Target, an archaeal YjbQ family protein: MKVKTVELKLKTKGEIEIIDLTPKIAEIVEKTKIKNGLAVVFVPGSTAAIATIEYEPNLEADLKDLMRKIAPKGVWRHPINGHSHLRATLLSPSVTIPIINGKLALGTWQRVVFVEFDTRPRERKVIVQLIGSEK

Starting binder, a nanobody: QVQLVETGGGLVQPGGSLRLSCTASGYTDKKLDGNWVRQAPGKGLEWLSGISADGIWEYYVDSVKGRFTISRDNAKNTLYLQMNSLQPDDTAVYFCARHKQGFSFGKMHYWGQGTQVTVSS

Predicted starting complex, target first:
Amino acid sequence: MKVKTVELKLKTKGEIEIIDLTPKIAEIVEKTKIKNGLAVVFVPGSTAAIATIEYEPNLEADLKDLMRKIAPKGVWRHPINGHSHLRATLLSPSVTIPIINGKLALGTWQRVVFVEFDTRPRERKVIVQLIGSEK
Amino acid sequence: QVQLVETGGGLVQPGGSLRLSCTASGYTDKKLDGNWVRQAPGKGLEWLSGISADGIWEYYVDSVKGRFTISRDNAKNTLYLQMNSLQPDDTAVYFCARHKQGFSFGKMHYWGQGTQVTVSS
């Protein structure tokens, strides 16, 4: 059983940017040679999230509208960007995806996305930790 | 046909720094991702770091995170690895490797011959 950790760096444009990580995670699995196990995808930050979603332009827009509706600006006790923190908490900082025969066990249309909720452009890190075997 | 040539290896004391360079010749396609891979004595190949063709995405395994920095200069067709805080466990032959973009292209298409890095007091 091996543990492999890879850090991705990316630049974001601010709220609300949805970035497809799926190709990058798949590349990491291939390059680290883990064949069967788990991929943990985590953002170390309180104003960004990791989620899965079907890649589809209307659904992306609907997610942004949903977040604006349920966690609007300006109504929270936390000053400045309370909405950014709450939106990130609602979606969660991580997902876990099984690795089976060297491939992420994602559905045909299921993508792993990074969601930027902070109000300004950020340089972000994403941790991809793989736990498994090379066989 | 692409040829990759690494330079910048050598002997360094623990805590020291080296900068590796990898210049591609014979083909200047800016669509190739860049990678550094090492092989320590008696060990298999270890992928360390990668950078996308446009330079926007950087990848680092945990053992080198914060100590090594990958970069590229597409105008010079050159890939770099800045290595700081070197330790004896970093002793290895370091290879640059490139592949075409896309997650289905994770196999390296081109390899350099390697450059020796030795960290010893």
């Amino acid at each position: 059983m091996k543990v492999k950790t890879v850090e991705l760096k990316l630049k974001t444009k601010g709220e609300i940017e949805i970035i497809d990580l799926t190709p990058k995670i798949a590349e990491i699995v291939e390059k680290t040679k883990i064949k069967n196990g788990l991929a943990v995808v985590f953002v170390p930050g309180s104003t960004a999230a990791i989620a899965t979603i079907e890649y589809e332009p209307n659904l992306e827009a609907d997610l942004k509208d949903l977040m604006r509706k349920i966690a609007p600006k300006g109504v929270w006790r936390h000053p400045i960007n309370g909405h950014s923190h709450l939106r990130a908490t609602l979606l969660s900082p991580s997902v876990t995806i099984p690795i089976i025969n060297g491939k992420l066990a994602l559905g045909t249309w299921q993508r792993v996305v990074f969601v930027e909720f902070d109000t300004r452009p950020r340089e972000r890190k994403v941790i991809v930790q793989l736990i498994g075997s090379e066989k | 046909q692409v040829q990759l040539v690494e330079t910048g290896g050598g002997l360094v004391q623990p805590g020291g720094s080296l900068r590796l360079s990898c210049t591609a010749s014979g083909y200047t396609d800016k669509k190739l991702d860049g990678n550094w891979v090492r092989q320590a004595p008696g060990k298999g190949l270890e992928w360390l770091s990668g950078i996308s063709a446009d330079g926007i995405w950087e990848y680092y395994v945990d053992s080198v995170k914060g100590r090594f920095t990958i970069s590229r200069d597409n105008a010079k067709n050159t890939l770099y690895l800045q290595m700081n805080s070197l330790q004896p466990d970093d002793t290895a032959v370091y290879f640059c490797a490139r592949h075409k973009q896309g997650f289905s292209f994770g196999k390296m298409h081109y390899w350099g011959q390697g450059t020796q890095v030795t960290v010893s007091s």

The site comprised a target strand running from Thr5 to Thr12, nearby Glu17 and Ile19, and a helix spanning Leu21 to Lys31. The binder's CDR2 and adjoining framework paired with the strand through backbone hydrogen bonds, while CDR1 and CDR3 faced the helix. Residues are numbered sequentially along each chain, not by an antibody scheme. All structures and outcomes here were computed rather than measured.

## Design 1: T28L/I56R/Q101S

The first design combined T28L in CDR1, I56R in CDR2 and Q101S in CDR3. Ile56 had only grazed target Lys9, and the other two residues had no lasting contacts. The prediction was that the changes strengthened binding, and this design became the current lead.

Arg56 formed a salt bridge with target Glu17 and a hydrogen bond to the backbone of target Lys11. Leu28 and Ser101 remained unengaged, so arginine was the likeliest contributor, although its effect was not isolated.

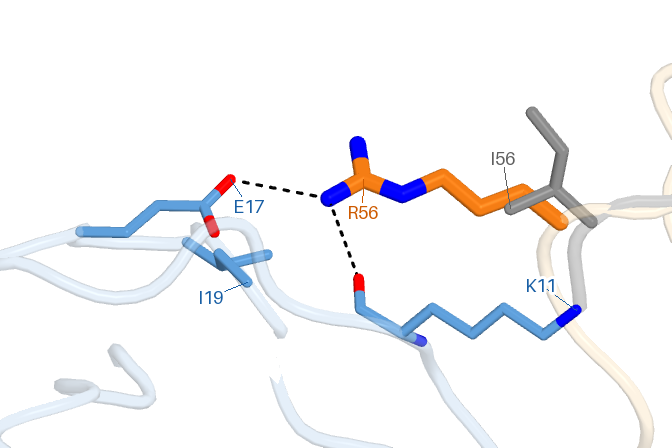
I56R beside target Lys11, Glu17 and Ile19, with the old side chain gray, the new one orange and target residues blue. Each close-up shows one of several predicted models, with close polar atoms joined by dashes; the text follows the consensus of the predictions, so the two can differ.

## Design 2: Y59M

Y59M replaced a CDR2 tyrosine that lay against target Val6, Leu8, Lys24 and Ile28 and hydrogen-bonded to target Glu27. Calculations indicated that the change favored complex formation, and it was carried forward.

Met59 kept the contacts with target Leu8, Lys24 and Ile28. Binder Asp33 gained a salt bridge with target Lys24, and binder Arg56 added a backbone pairing with target Lys11 while nearing the like charge of target Lys13. Flexible methionine may have let the surfaces settle together better.

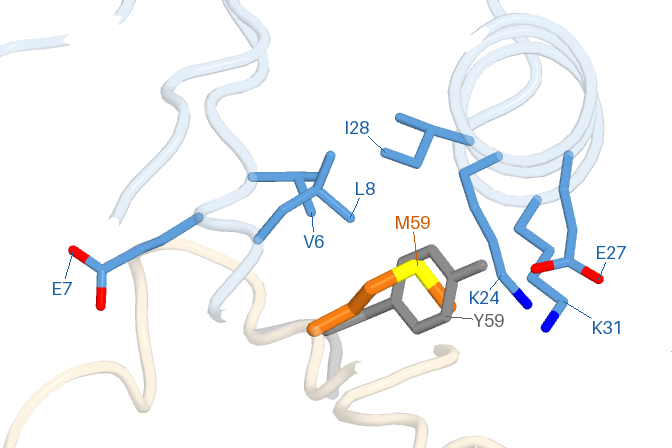
Y59M among target Val6, Leu8, Lys24, Glu27 and Ile28.

## Design 3: R56F

R56F removed the arginine that bonded to target Lys11 and Glu17. The predicted outcome was essentially unchanged affinity, so the current lead stayed.

Phe56 rested against target Leu10, Lys11 and Ile19. This nonpolar packing plausibly made up for the lost polar bonds.

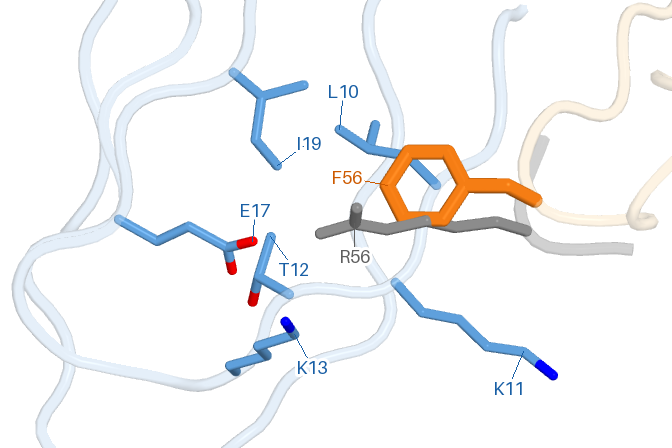
R56F near target Leu10, Lys11, Glu17 and Ile19.

## Design 4: D33Q/H99Q/G102L

D33Q altered the CDR1 aspartate that paired with target Lys24 beside the like-charged target Glu27. In CDR3, H99Q replaced a hydrogen-bond partner of target Lys31, and G102L a glycine that brushed target Pro23. In modelled binding, this design was far inferior to the current lead and was dropped.

Gln33 hydrogen-bonded to target Glu27, Gln99 still reached target Lys31, and Leu102 skimmed target Lys24. The salt bridge was gone, as was the packing of binder Trp57 on target Leu8. Both losses may have mattered, but no single change could be blamed.

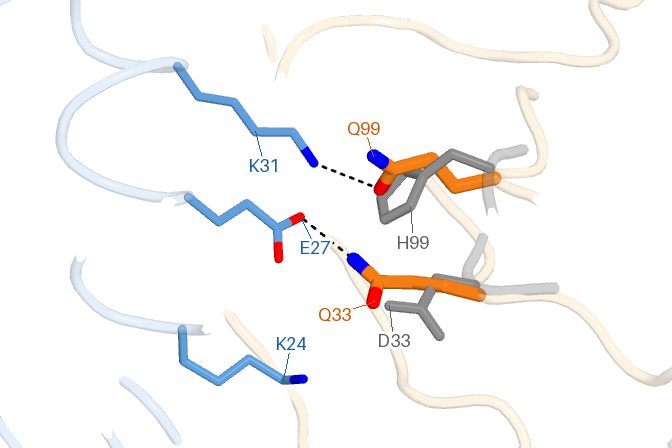
D33Q and H99Q with target Lys24, Glu27 and Lys31.

## Design 5: D33N

D33N neutralized the partner of target Lys24 while preserving its size. Following this change, the binder was expected to bind less tightly, and Asp33 was retained.

Asn33 made only glancing contact with target Lys24 and Glu27. The attraction to the lysine had apparently been worth more than any repulsion from the glutamate.

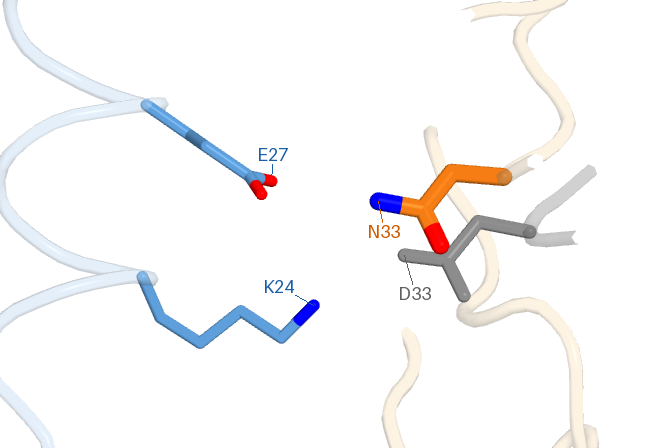
D33N beside target Lys24 and Glu27.

## Design 6: F103K

F103K replaced a CDR3 ring that leaned on target Pro23. The change had a neutral influence on predicted binding and was not kept.

Lys103 found no stable partner, which suggested that the ring's contact had contributed little.

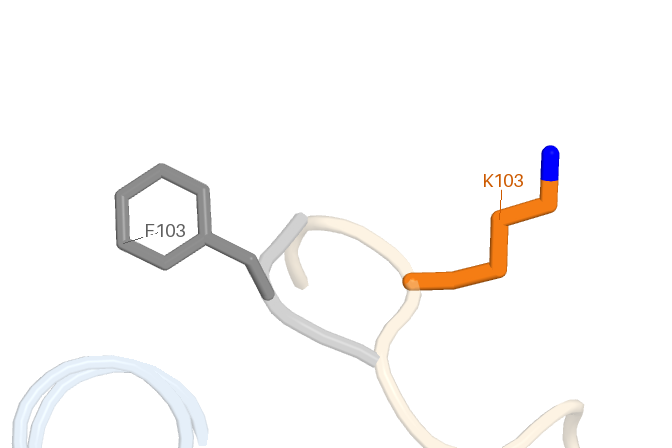
F103K, with the old binder laid onto the new pose and no target residue close enough to draw.

## Design 7: R56W

R56W put a bulky indole in place of the CDR2 arginine linked to target Lys11 and Glu17. It was predicted to weaken binding, and the current lead stood.

Trp56 packed only against target Lys11, and a new backbone hydrogen bond from binder Phe105 to target Glu30 did not make up the difference. Unlike phenylalanine, the larger ring perhaps could not settle against target Leu10 and Ile19.

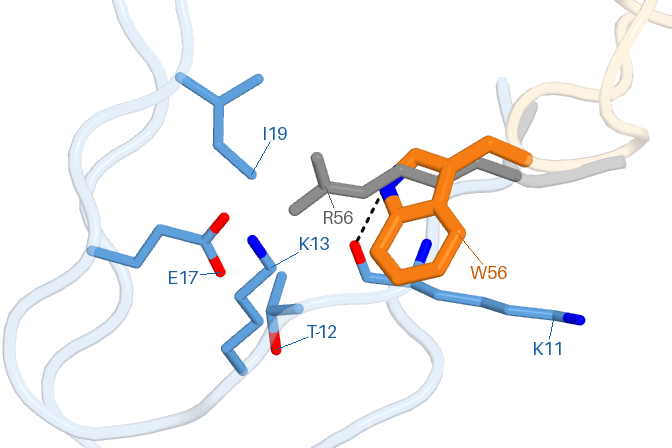
R56W near target Lys11, Lys13, Glu17 and Ile19.

## Design 8: F103I

F103I exchanged the ring on target Pro23 for a branched nonpolar side chain. Calculations indicated that this was neutral toward complex formation, and Phe103 stayed.

Like lysine, isoleucine held no persistent contact, again implying that this position bore little of the interface.

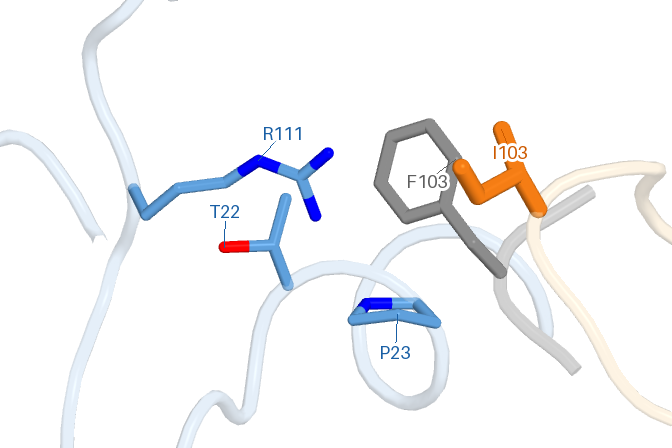
F103I with target Thr22, Pro23 and Arg111.

## Design 9: R56E/E58A/F105S

R56E reversed the charge facing target Glu17. E58A shortened a CDR2 residue whose backbone paired with target Lys9, and F105S replaced a CDR3 ring that grazed target Glu30. The predicted outcome was a loss of affinity, and the design was set aside.

Ala58 kept the backbone bond, which needs no side chain, and Ser105 still grazed target Glu30. Glu56 merely brushed target Lys9, Leu10 and Lys11. Losing arginine's bonds and placing an acid near target Glu17 may have contributed, though the changes were not separated.

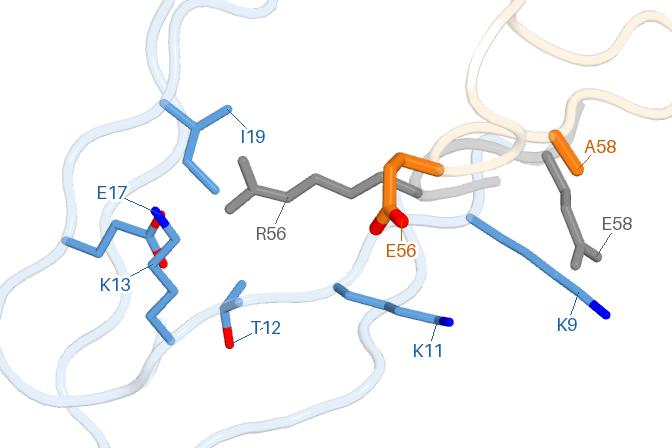
R56E and E58A near target Lys9, Lys11 and Glu17.

## Design 10: R56L

R56L substituted an aliphatic side chain for the partner of target Lys11 and Glu17. In computed binding it was inferior to the current lead, so Arg56 remained.

Leu56 made only faint contact with target Lys9 through Lys11, and binder Trp57 lost its packing on target Leu8. Hydrophobicity alone seemed insufficient to reproduce phenylalanine's fit.

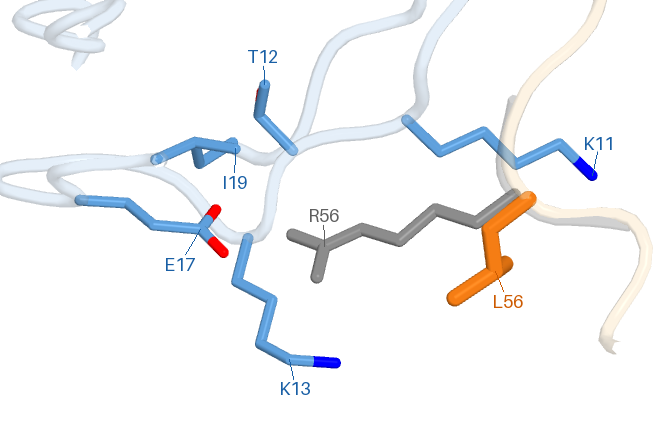
R56L beside target Lys11, Glu17 and Ile19.

## Design 11: D33E/R56K/E58G

D33E and R56K preserved the charges facing target Lys24 and Glu17, while E58G removed the side chain of the residue backbone-paired with target Lys9. Following these changes, the binder was expected to bind far less tightly, and none was kept.

No reliable arrangement of the complex emerged, so contacts could not explain the result. Glycine may have loosened the pairing strand, but that remained conjecture.

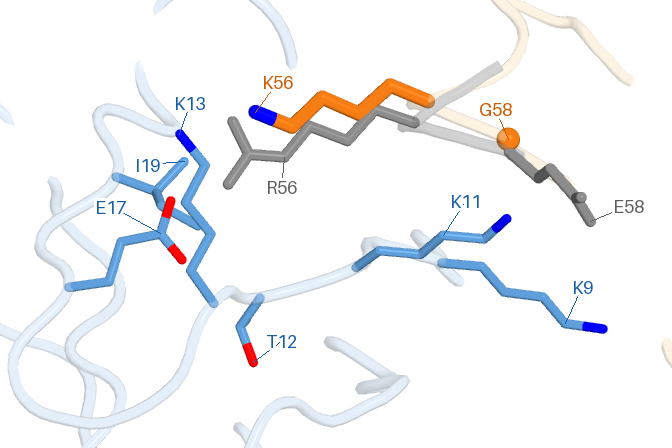
R56K and E58G with target Lys9, Lys11 and Glu17.

## Design 12: D33E

D33E alone lengthened the acid paired with target Lys24. Its modelled influence on binding was neutral, leaving the current lead in place.

Glu33 kept the salt bridge and still lay near target Glu27. Set beside D33N, this suggested that charge mattered more than length. It also showed that D33E by itself did not account for the previous design's result.

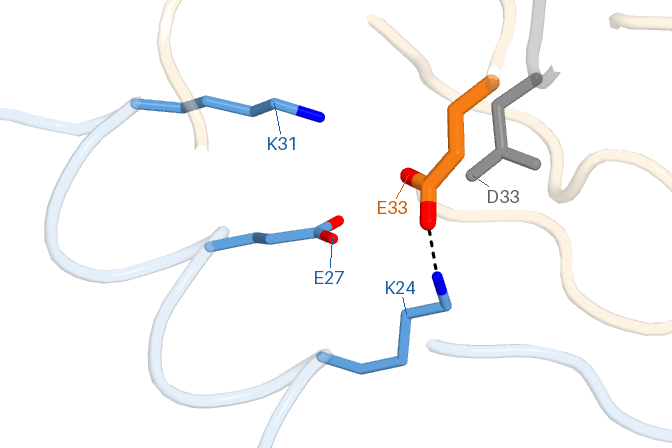
D33E beside target Lys24, Glu27 and Lys31.

## Design 13: W57F

W57F shrank the CDR2 ring nestled among target Leu8, Leu10, Ile19, Leu21 and Lys24. The prediction was stronger binding, and this design became the current lead.

Phe57 retained all those contacts except target Leu21, and binder Arg56 no longer sat close to target Lys13. The smaller ring may have fitted the hydrophobic patch more comfortably, allowing its neighbor to avoid a repulsion.

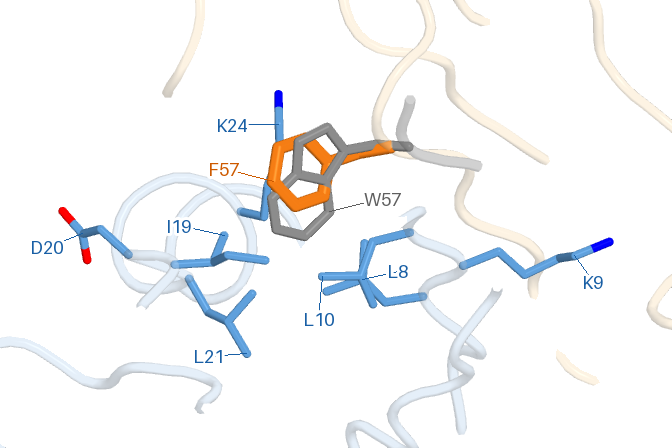
W57F among target Leu8, Leu10, Ile19, Leu21 and Lys24.

## Design 14: F103R/F105P/G106S

F103R/F105P/G106S reworked CDR3, where Phe103 now only brushed target Glu27 and the other two residues lacked lasting contacts. Calculations indicated little effect on complex formation, and the changes were not adopted.

Pro105 packed against target Glu27, Arg103 skimmed target Pro23 and Glu27, and Ser106 grazed target Glu30. These contacts along the helix apparently brought no net benefit.

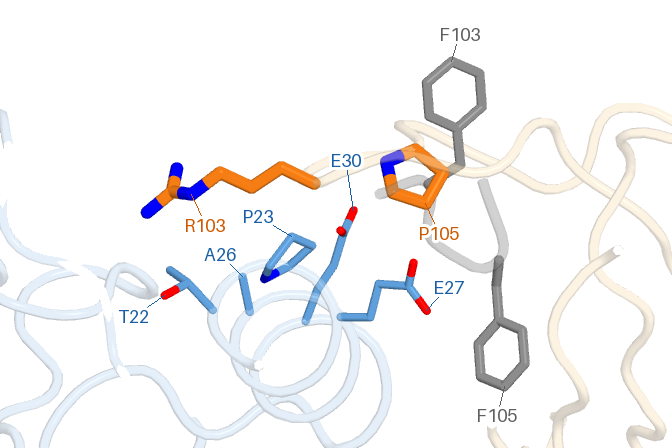
F105P and F103R near target Pro23, Glu27 and Glu30, with the old binder laid onto the new pose.

## Design 15: G102S

G102S added a small polar side chain where CDR3 lightly touched target Glu27. The predicted outcome was no appreciable change in affinity, and Gly102 stayed.

Ser102 had no steady partner, consistent with a peripheral position.

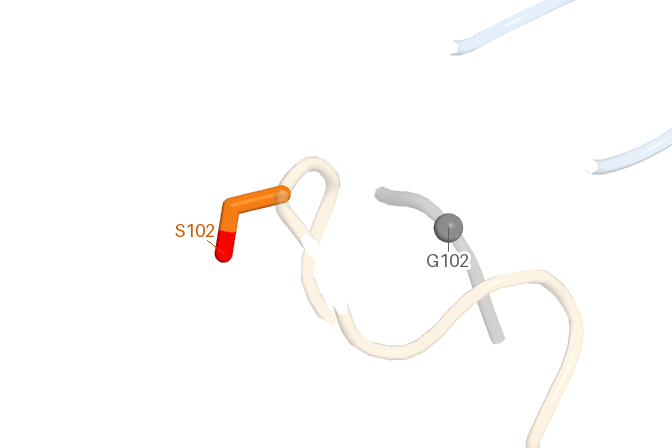
G102S, with the old binder laid onto the new pose and no target residue near enough to show.

## Design 16: S52T/S101R/S104T

S52T enlarged a CDR2 serine that grazed target Lys24. In CDR3, S101R replaced an unengaged serine and S104T one that brushed target Glu30. In predicted binding, the design fell below the current lead and was discarded.

Thr52 packed against target Lys24, while Thr104 lay against target Glu27 and Glu30 and hydrogen-bonded to the latter. Arg101 remained free. The contacts did not explain the loss, a reminder that added contact need not improve a design.

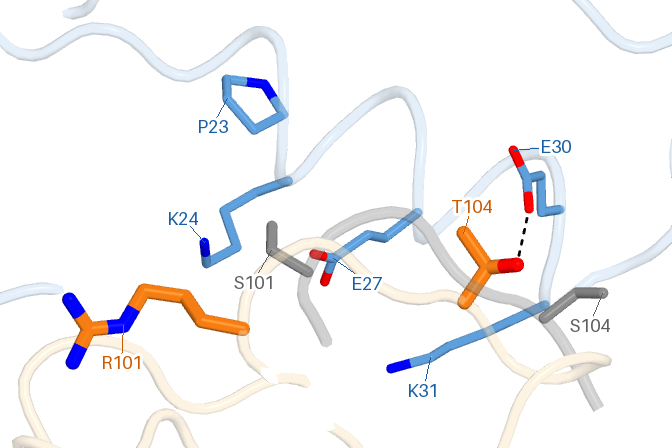
S104T and S101R with target Lys24, Glu27 and Glu30.

## Design 17: R56I/F57R/S104D

R56I removed the partner of target Lys11 and Glu17, F57R replaced the ring on the patch around target Leu8, and S104D altered the serine near target Glu30. Following these changes, the binder was expected to bind far less tightly, and the current lead was retained.

The complex could not be modelled with confidence. Placing a charge on the hydrophobic patch was a plausible cause, but the other changes could also have contributed.

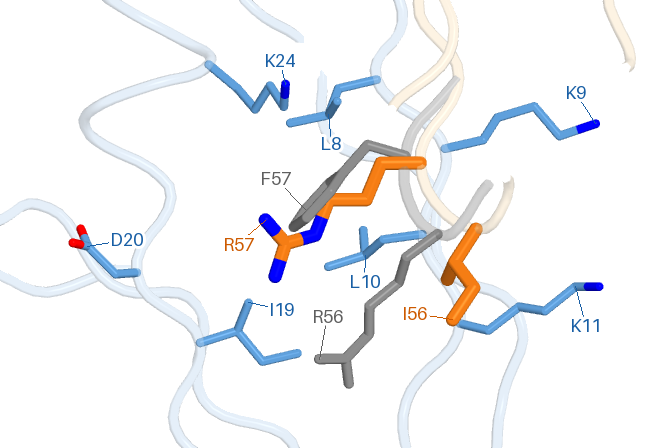
F57R and R56I near target Leu8, Leu10, Lys11 and Ile19, with the variant laid onto the earlier design's pose.

## Design 18: R56N

R56N placed a short amide where arginine bonded to target Lys11 and Glu17. The change was about neutral for computed binding and was not carried forward.

Asn56 only skimmed target Lys9 through Lys11, much as leucine had in an earlier background. Those contacts did not explain why asparagine was tolerated, but the salt bridge appeared dispensable. Binder Phe105 gained packing on target Glu27, which may have compensated.

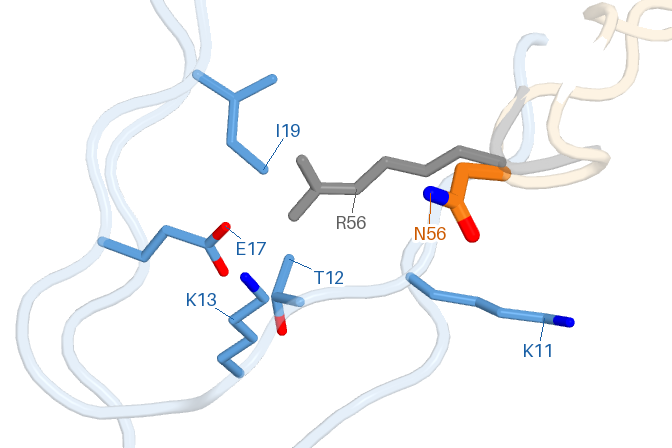
R56N beside target Lys11, Lys13, Glu17 and Ile19.

## What this target wants

The best design was Design 13, which carried T28L/I56R/W57F/Y59M/Q101S and was predicted to bind far better than the start, with a confidently modelled interface.

Its sequence: QVQLVETGGGLVQPGGSLRLSCTASGYLDKKLDGNWVRQAPGKGLEWLSGISADGRFEMYVDSVKGRFTISRDNAKNTLYLQMNSLQPDDTAVYFCARHKSGFSFGKMHYWGQGTQVTVSS

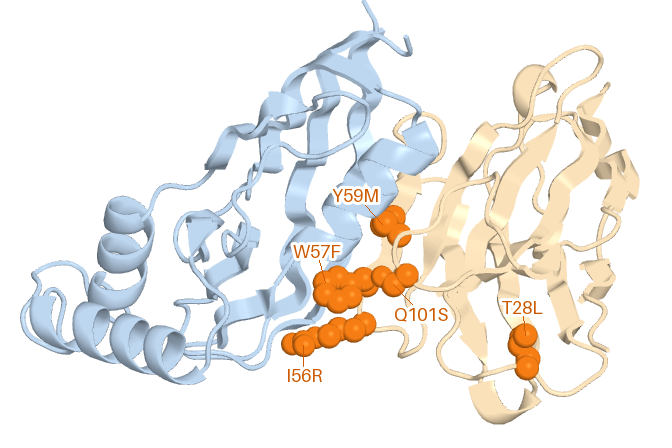
The whole final complex, with the target pale blue, the binder pale orange and side chains that differ from the start as orange spheres.

The predictions favored a binder that paired its backbone at Glu58, Tyr60 and Asp62 with target Lys9, Glu7 and Thr5. Beside that strand, they favored moderately sized nonpolar side chains, phenylalanine at 57 and methionine at 59, over the patch formed by target Leu8, Leu10, Ile19, Lys24 and Ile28. Binder Asn35, Trp47 and His99 met target Lys31, though none was tested alone.

At the rim, the predictions favored an acid of either length at binder position 33, facing target Lys24. Arginine suited position 56, where phenylalanine and asparagine did about as well but leucine and tryptophan did worse. Changes across CDR3 positions 102 to 106 brought no gain. The predictions argued against neutralizing position 33 and, less certainly because the changes came in combinations, against an acid at 56, a charge at 57 or glycine at 58.